# Binder edits on a corrinoid protein's helical face

The binder covers a mostly helical, largely greasy surface of the target, with charged residues scattered along it and a loop at one edge. The target is a methyltransferase cognate corrinoid protein from Bacillota. Proteins of this family carry a cobalt-containing cofactor used in methyl transfer. The binder is a minibinder of 83 residues.

Structures and outcomes here are both computed: the verdicts come from predicted interface scores, and no affinity has been measured.

Target sequence: MAQEKESPLLEALKKAVIDFDTENIEALCHEYLDLGLDANKAVFEGLIPGMLEVGRLYEEQVYFIPEMLMCAETLYKGLEIFQPHMTSSVQNACGKILIGVVEGDVHDIGKNLVKLMFEISGYEVTDLGRDVPVEVFLKTALKNDFDLVCMSSMMSTTMYEMKGLIQKLKEKKPDLKVMIGGSPVTKLHAIKWRADGYAPDAHKALSVVQQMLNTAKLIDEQRKQKT

Starting binder: MSESSDFKNSEAFKQQQKGLKILKSIFDFFLELAREVADPEDKKEADKLEEELKKVKNIKEALAYFKKLLKFLKKVTAKARAR

The predicted pose of the binder on its target:
Amino acid sequence: MAQEKESPLLEALKKAVIDFDTENIEALCHEYLDLGLDANKAVFEGLIPGMLEVGRLYEEQVYFIPEMLMCAETLYKGLEIFQPHMTSSVQNACGKILIGVVEGDVHDIGKNLVKLMFEISGYEVTDLGRDVPVEVFLKTALKNDFDLVCMSSMMSTTMYEMKGLIQKLKEKKPDLKVMIGGSPVTKLHAIKWRADGYAPDAHKALSVVQQMLNTAKLIDEQRKQKT
Amino acid sequence: MSESSDFKNSEAFKQQQKGLKILKSIFDFFLELAREVADPEDKKEADKLEEELKKVKNIKEALAYFKKLLKFLKKVTAKARAR
Repeated sequence: MAQEKESPLLEALKKAVIDFDTENIEALCHEYLDLGLDANKAVFEGLIPGMLEVGRLYEEQVYFIPEMLMCAETLYKGLEIFQPHMTSSVQNACGKILIGVVEGDVHDIGKNLVKLMFEISGYEVTDLGRDVPVEVFLKTALKNDFDLVCMSSMMSTTMYEMKGLIQKLKEKKPDLKVMIGGSPVTKLHAIKWRADGYAPDAHKALSVVQQMLNTAKLIDEQRKQKT
Repeated sequence: MSESSDFKNSEAFKQQQKGLKILKSIFDFFLELAREVADPEDKKEADKLEEELKKVKNIKEALAYFKKLLKFLKKVTAKARAR
């Protein structure tokens, strides 16, 4: 009986964040807890996935800052109720991601949304910020064990910095995955420049990254089995 | 080793820190949204809130920080709408 109600309640929590239902969120949270269900699941499988959809609605210009504020209030109310009932909680996604905006480009709002999506899913993200020199990307990627480098450009004048950087990264670390994105960047650019992935928006970026990193996870499991 | 050394190496501590990073990224995102509509004085307050975020060490502190952040967001958006 409690388990039959878990999935509908997780969807209701998610929907309450998306719809900024500040009036009903507390009752939903208490209903969930009264059934003895796992508060960690409520947060990470209910409330937080709602923020992923809110991020998409913002990207599509369906939601604006007032709606984002109301979604934030709804999330806060839910977290306030669940936090005392949470034990240790961990997303199961694995991977180390380097992210940044290319040199000459200072637009980072799209990069910050992608970063949020990755971190919500449990990836470890190193963020170089904006206006990142090619050499900083290279040095950081070569000195550390990243599974993926993500680079973005919001201007057609800066996006061509990606071409040379992809080539250099692949020459030095052939197994390193590279994903590109940003408003002027297309799938054709990714193919021509031999990036491993392309994403038109932050939600699709998460999906592409999860697919790319399954192979790295399998390799690590094989190494553990050999010992 | 410090008195917290065994807990810091525990699987529970590592898992708690991952959840904290997710919450901090949500807060960073909301701070950047606020900056889009903030006046110069409120941008200074956003800088202070960004520095405070770096000092948040656990989920309980993150919740207290989030309450402060929401108050700031409400102020900034109300001022922007008044125009």

Two binder helices, the first and the third, make the modelled contacts. On helix 1, the binder's I22, F29, F30 and L33 lie against greasy target residues such as F44, M51, M68 and L113, while its S25 hydrogen-bonds to the target's E119. On helix 3, the binder's L63, F66 and L70 gather around the target's Y76, and its K74 forms a salt bridge with the target's E73.

Each step below edits the current lead, which at first is the starting binder. An edit is carried forward only if it is predicted to do better than that lead.

## L70V

There is reason to expect that L70V makes binding to the target weaker, so the starting binder remains the current lead. L70 sits on helix 3, where it rests against the target's A72, E73 and Y76. The placement of V70 is not predicted reliably, so its contacts cannot be read. Valine is greasy too, but smaller, and may fill this spot less well.

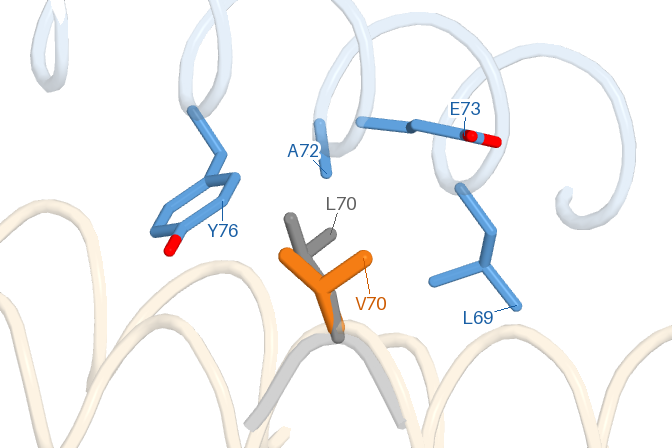
L70V on the binder, with the target's L69, A72, E73 and Y76; the old side chain is gray, the new one orange and the target's residues blue. In every panel, a dashed line is a polar contact in that particular model; the description keeps to bonds found in a majority of the models.

## F66I

F66I appears to impair binding to the target, and by a large margin; the lead is unchanged. In the lead, F66 on helix 3 lies against the target's A72, L75, Y76 and L79, a greasy cluster with one aromatic member. The model gives no dependable placement for I66. A likely reason for the drop is that isoleucine is smaller and has no aromatic ring to offer this cluster.

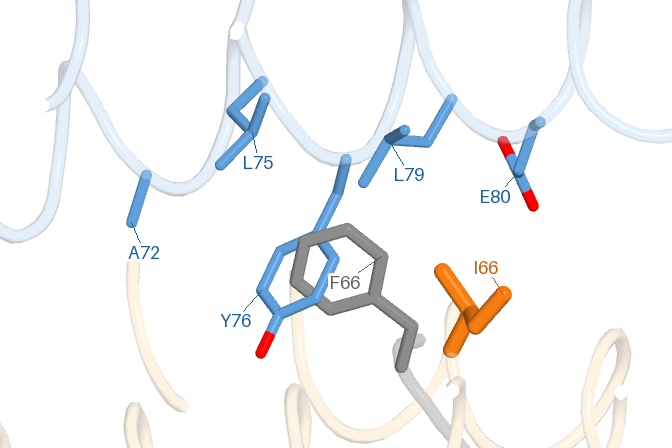
F66I on the binder, with the target's A72, L75, Y76, L79 and E80.

## I26T + T77V

A change is made to the binder: I26T + T77V. The predicted outcome for binding is an improvement, and the pair becomes the current lead. On helix 1, I26 packs against the target's L75 and L116, whereas T26 keeps only light contact with I48, L75 and L116. On helix 3, T77 lightly contacts the target's I65 and L69, and V77 touches only I65. These local changes don't explain the gain. Elsewhere, the binder's D28 picks up a salt bridge with the target's K115, F29 reaches M51 and L63 reaches Q83. The two edits are not tested apart, so neither can be credited.

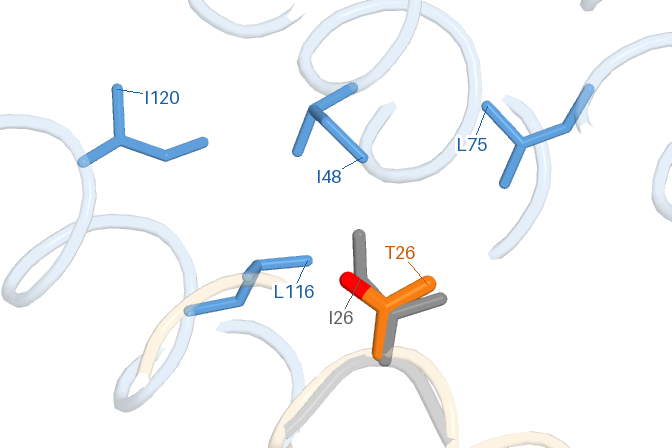
I26T on the binder, with the target's I48, L75, L116 and I120.

## F66G

On this prediction, F66G would make binding much weaker, and the lead stays as it is. F66 still covers the target's A72, L75, Y76 and L79. Glycine has no side chain to put there, and the position is not modelled with confidence. The simplest inference is that the greasy cluster loses its cover.

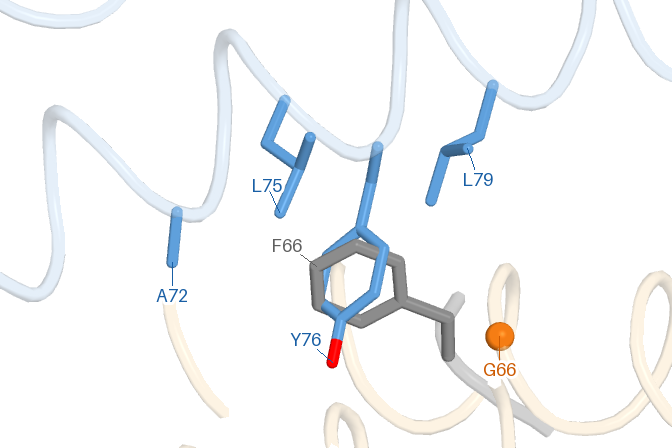
F66G on the binder, with the target's A72, L75, Y76 and L79.

## L23F + F66Y

The predicted binding outcome for L23F + F66Y, with the current lead as the point of comparison, is a loss, and neither edit is kept. On helix 1, L23 packs against the target's F44 and L79; F23 keeps both and adds V43 and I48. On helix 3, Y66 still packs against the target's L75, Y76 and L79, and its side chain hydrogen-bonds to the backbone of A72. The binder's F29 loses I109 and its I59 loses Q83, while K21 gains contact with E119. Tyrosine's extra polar group may sit poorly in a greasy cluster, but the pair leaves open which edit does the harm.

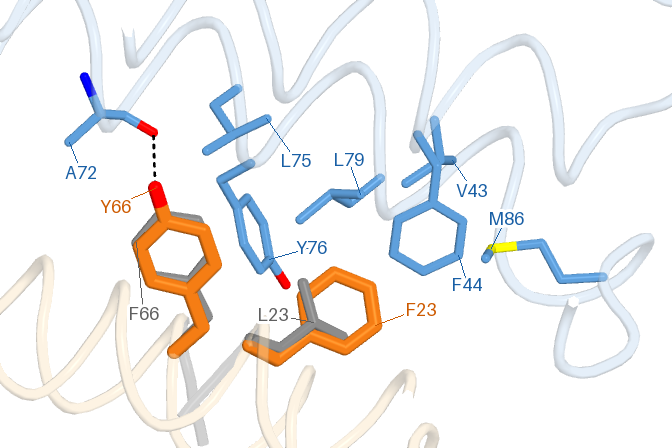
L23F and F66Y on the binder, with the target's V43, F44, A72, L75, Y76, L79 and M86.

## I22W

There is reason to expect that I22W makes binding to the target far weaker, so I22 stays in the lead. This helix 1 residue packs against the target's F44, E119 and I120. W22 has no trustworthy modelled placement, so its new contacts are unknown. Tryptophan is much larger than isoleucine, and the space here may be too small for it.

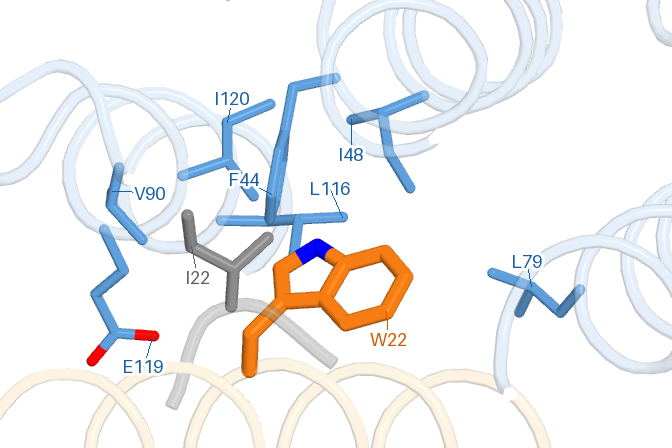
I22W on the binder, with the target's F44, I48, L79, V90, L116, E119 and I120.

## E36L

E36L appears to impair binding to the target, and the lead does not change. E36, on helix 1, hydrogen-bonds to the target's Y58. L36 gives that up and packs against I109 instead. The binder's I22 also loses I120, and its F29 loses I109. One inference is that a polar side chain suits this spot better than a greasy one.

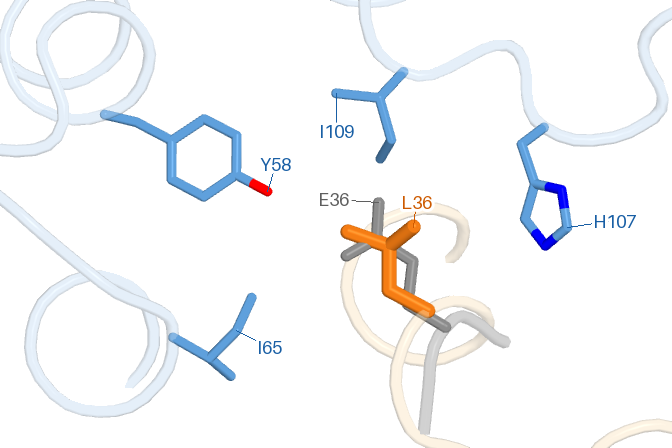
E36L on the binder, with the target's Y58, I65, H107 and I109.

## S25D

A change is made to the binder: S25D. The predicted outcome for binding is an improvement, and D25 joins the current lead. On helix 1, S25 hydrogen-bonds to the target's E119. D25 instead packs against L116 and brings a negative charge close to E119, which should be unfavorable on its own. The new contacts lie elsewhere: the binder's K21 forms a salt bridge with E119, the backbone of its Q16 hydrogen-bonds to S88, and V77 packs against L69. Against that, D28 loses its salt bridge with K115 and F29 loses M51. The contacts give no clear reason for the gain.

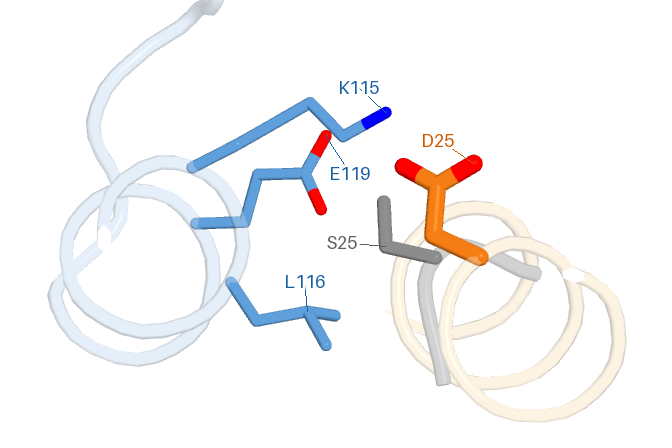
S25D on the binder, with the target's K115, L116 and E119.

## Q16E

On this prediction, Q16E would make binding weaker, and Q16 is retained. In the lead, the backbone of this helix 1 residue hydrogen-bonds to the target's S88, in the loop at the edge of the site. E16 has no lasting contact with the target. The binder's K18 also loses its hydrogen bond to the backbone of G122, though F66 regains L79. The edit swaps a neutral side chain for a negative one, but the lost bond belongs to the backbone, so the charge does not plainly account for the result.

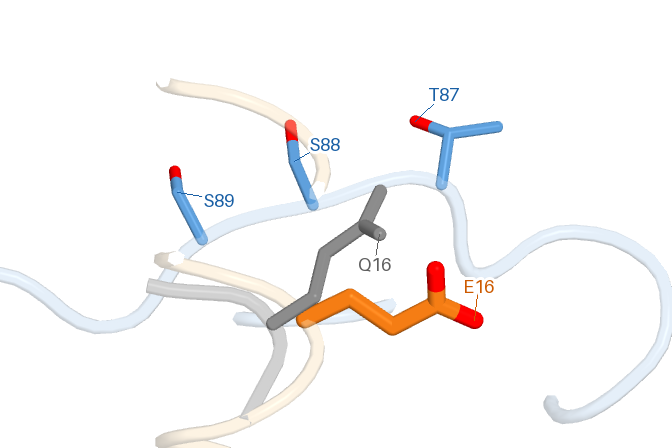
Q16E on the binder, with the target's T87, S88 and S89.

## I22E

The predicted binding outcome for I22E, with the current lead as the point of comparison, is a heavy loss, and the lead is kept. I22 now packs against the target's F44, V90, E119 and I120. E22 only grazes I48, and the whole binder settles into a shifted pose. Its K21 loses the salt bridge with E119, and the hydrogen bonds from Q16 and K18 go as well. A negative charge is likely to be a poor match for greasy neighbors and for the negative E119.

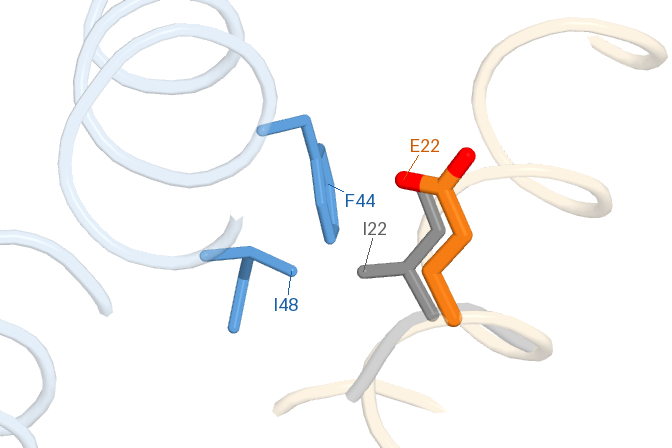
I22E, with the old binder laid onto the new pose, and the target's F44 and I48.

## I59E + L70Q

There is reason to expect that I59E + L70Q makes binding to the target much weaker, so both edits are dropped. On helix 3, I59 packs against the target's Q83 and S88, and E59 holds no stable contact. L70 packs against the target's A72, E73 and Y76, and Q70 has only a hydrogen bond to E73. The pose shifts, and the binder's I22 loses F44. Both edits put polar groups in place of greasy ones, which may cost packing, but their effects can't be separated.

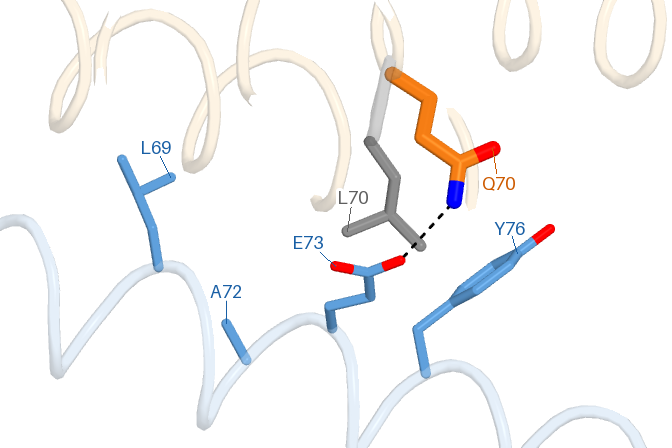
L70Q on the binder, with the target's L69, A72, E73 and Y76.

## L73F

L73F appears to improve binding to the target, and F73 enters the current lead. L73, on helix 3, makes only slight contact with the target's L69. F73 packs against both I65 and L69. The binder's L23 also gains I48, and its F29 gains M51 and L116, while I22 loses I120 and F30 loses L75. The larger ring probably covers more of this greasy patch.

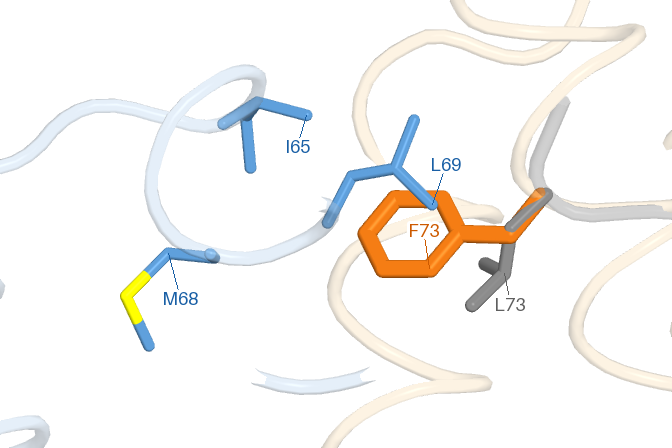
L73F on the binder, with the target's I65, M68 and L69.

## E36S + R81L

A change is made to the binder: E36S + R81L. The predicted outcome for binding is an improvement, and the pair becomes the current lead. In this lead E36 packs against the target's I109, while S36 makes only light contact with I65 and I109. On helix 3, R81 packs against the target's P66, and L81 merely brushes it. The binder's L33 gains I109 and its R35 gains H107. Contact at the edited positions thins out, so the gain isn't explained there, and the credit can't be divided.

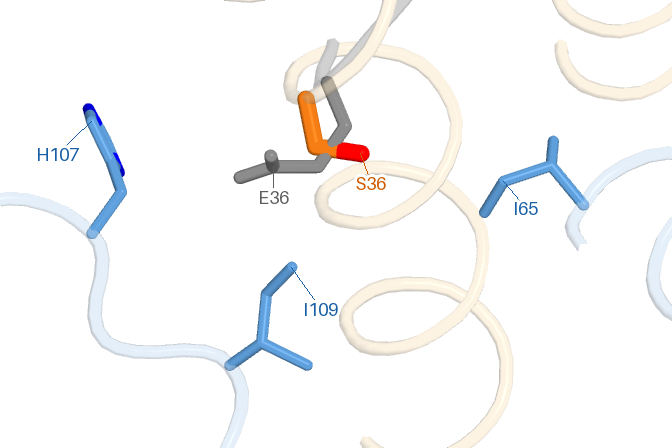
E36S on the binder, with the target's I65, H107 and I109.

## F66W

On this prediction, F66W would make binding far weaker, and F66 stays. It packs against the target's A72, L75 and Y76 in the current lead. W66 has no placement that can be relied on. Tryptophan keeps an aromatic character but is bulkier, so the cluster may lack room for it.

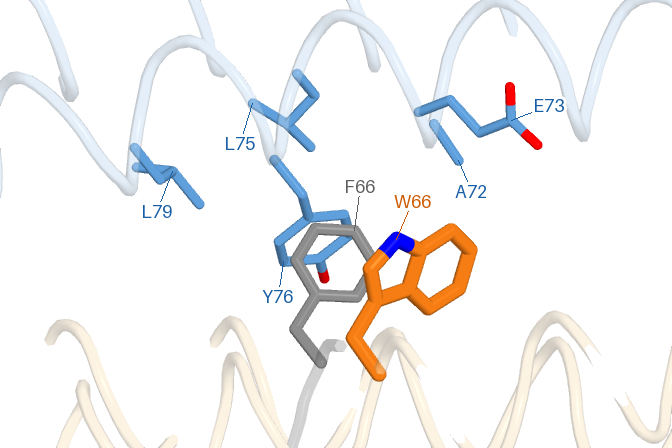
F66W on the binder, with the target's A72, E73, L75, Y76 and L79.

## F66I, on the current lead

The predicted binding outcome for F66I, with the current lead as the point of comparison, is a severe loss, and the lead holds. This time I66 can be placed: it keeps the target's Y76 but loses A72 and L75. The binder's Q15 also loses its contacts with S89 and V90 in the target's loop. The smaller side chain, without a ring, probably covers too little of the cluster.

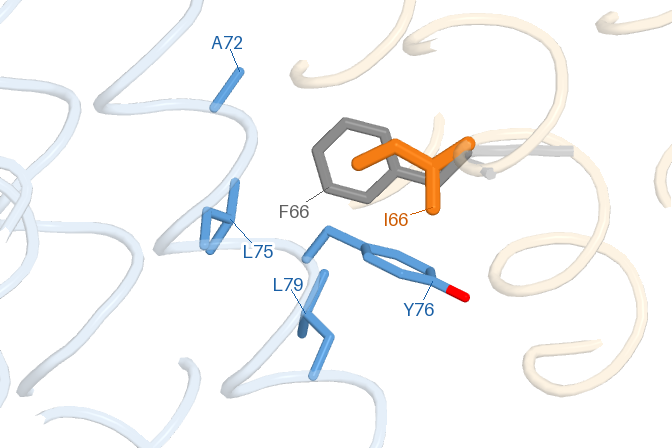
F66I on the binder, with the target's A72, L75, Y76 and L79.

## F73L

There is reason to expect that F73L makes binding to the target weaker, so F73 is kept. F73 packs against the target's I65, M68 and L69, and L73 holds on to L69 alone. Leucine's smaller size is a plausible cause.

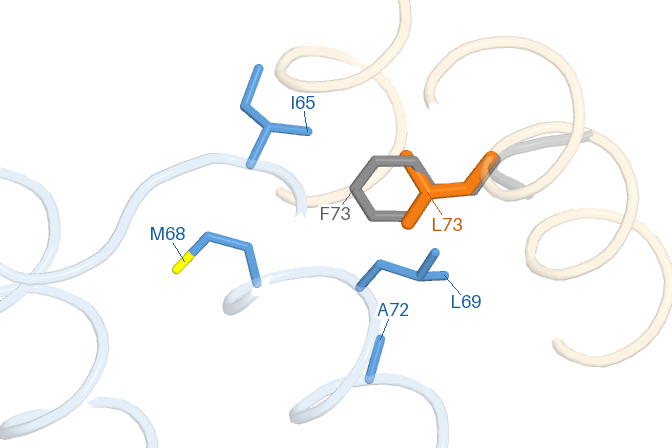
F73L on the binder, with the target's I65, M68, L69 and A72.

## The best design

The best design is the lead carrying I26T, T77V, S25D, L73F, E36S and R81L. It is predicted to bind far better than the starting binder.

Best binder: MSESSDFKNSEAFKQQQKGLKILKDTFDFFLELARSVADPEDKKEADKLEEELKKVKNIKEALAYFKKLLKFFKKVVAKALAR

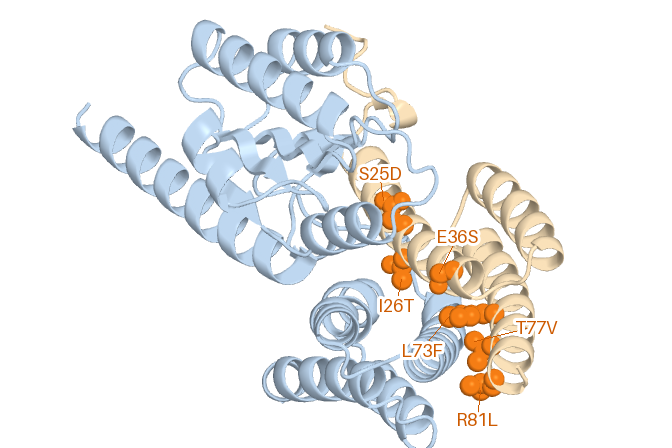
The whole complex, with the target pale blue, the binder pale orange and the side chains that differ from the starting binder shown as orange spheres.

## What this target wants from a binder

The predictions favor a greasy core on two helices. Position 66 is the strictest: it wants phenylalanine against the target's A72, L75 and Y76. Isoleucine, glycine and tryptophan all do far worse there, and tyrosine does worse in a pair with L23F. Being greasy or aromatic is not enough; size seems to matter too.

Position 22 wants isoleucine beside the target's F44 and E119, and both a bulky tryptophan and a charged glutamate are heavily penalized. Position 70 favors leucine: valine is worse, and glutamine is far worse, though only alongside I59E. Position 73 favors phenylalanine over leucine against I65 and L69, a preference seen in both directions.

Around this core, the lessons are less certain. Aspartate does better than serine at position 25, despite the nearby E119. Glutamine does better than glutamate at position 16, by the target's loop. Leucine is a poor choice at position 36, while serine is accepted there together with R81L. I26T and T77V help as a pair, with no sign of which one matters.

The predictions advise against shrinking, overfilling or charging the core positions, and against judging an edit by its own contacts alone, since several gains here are not explained by them.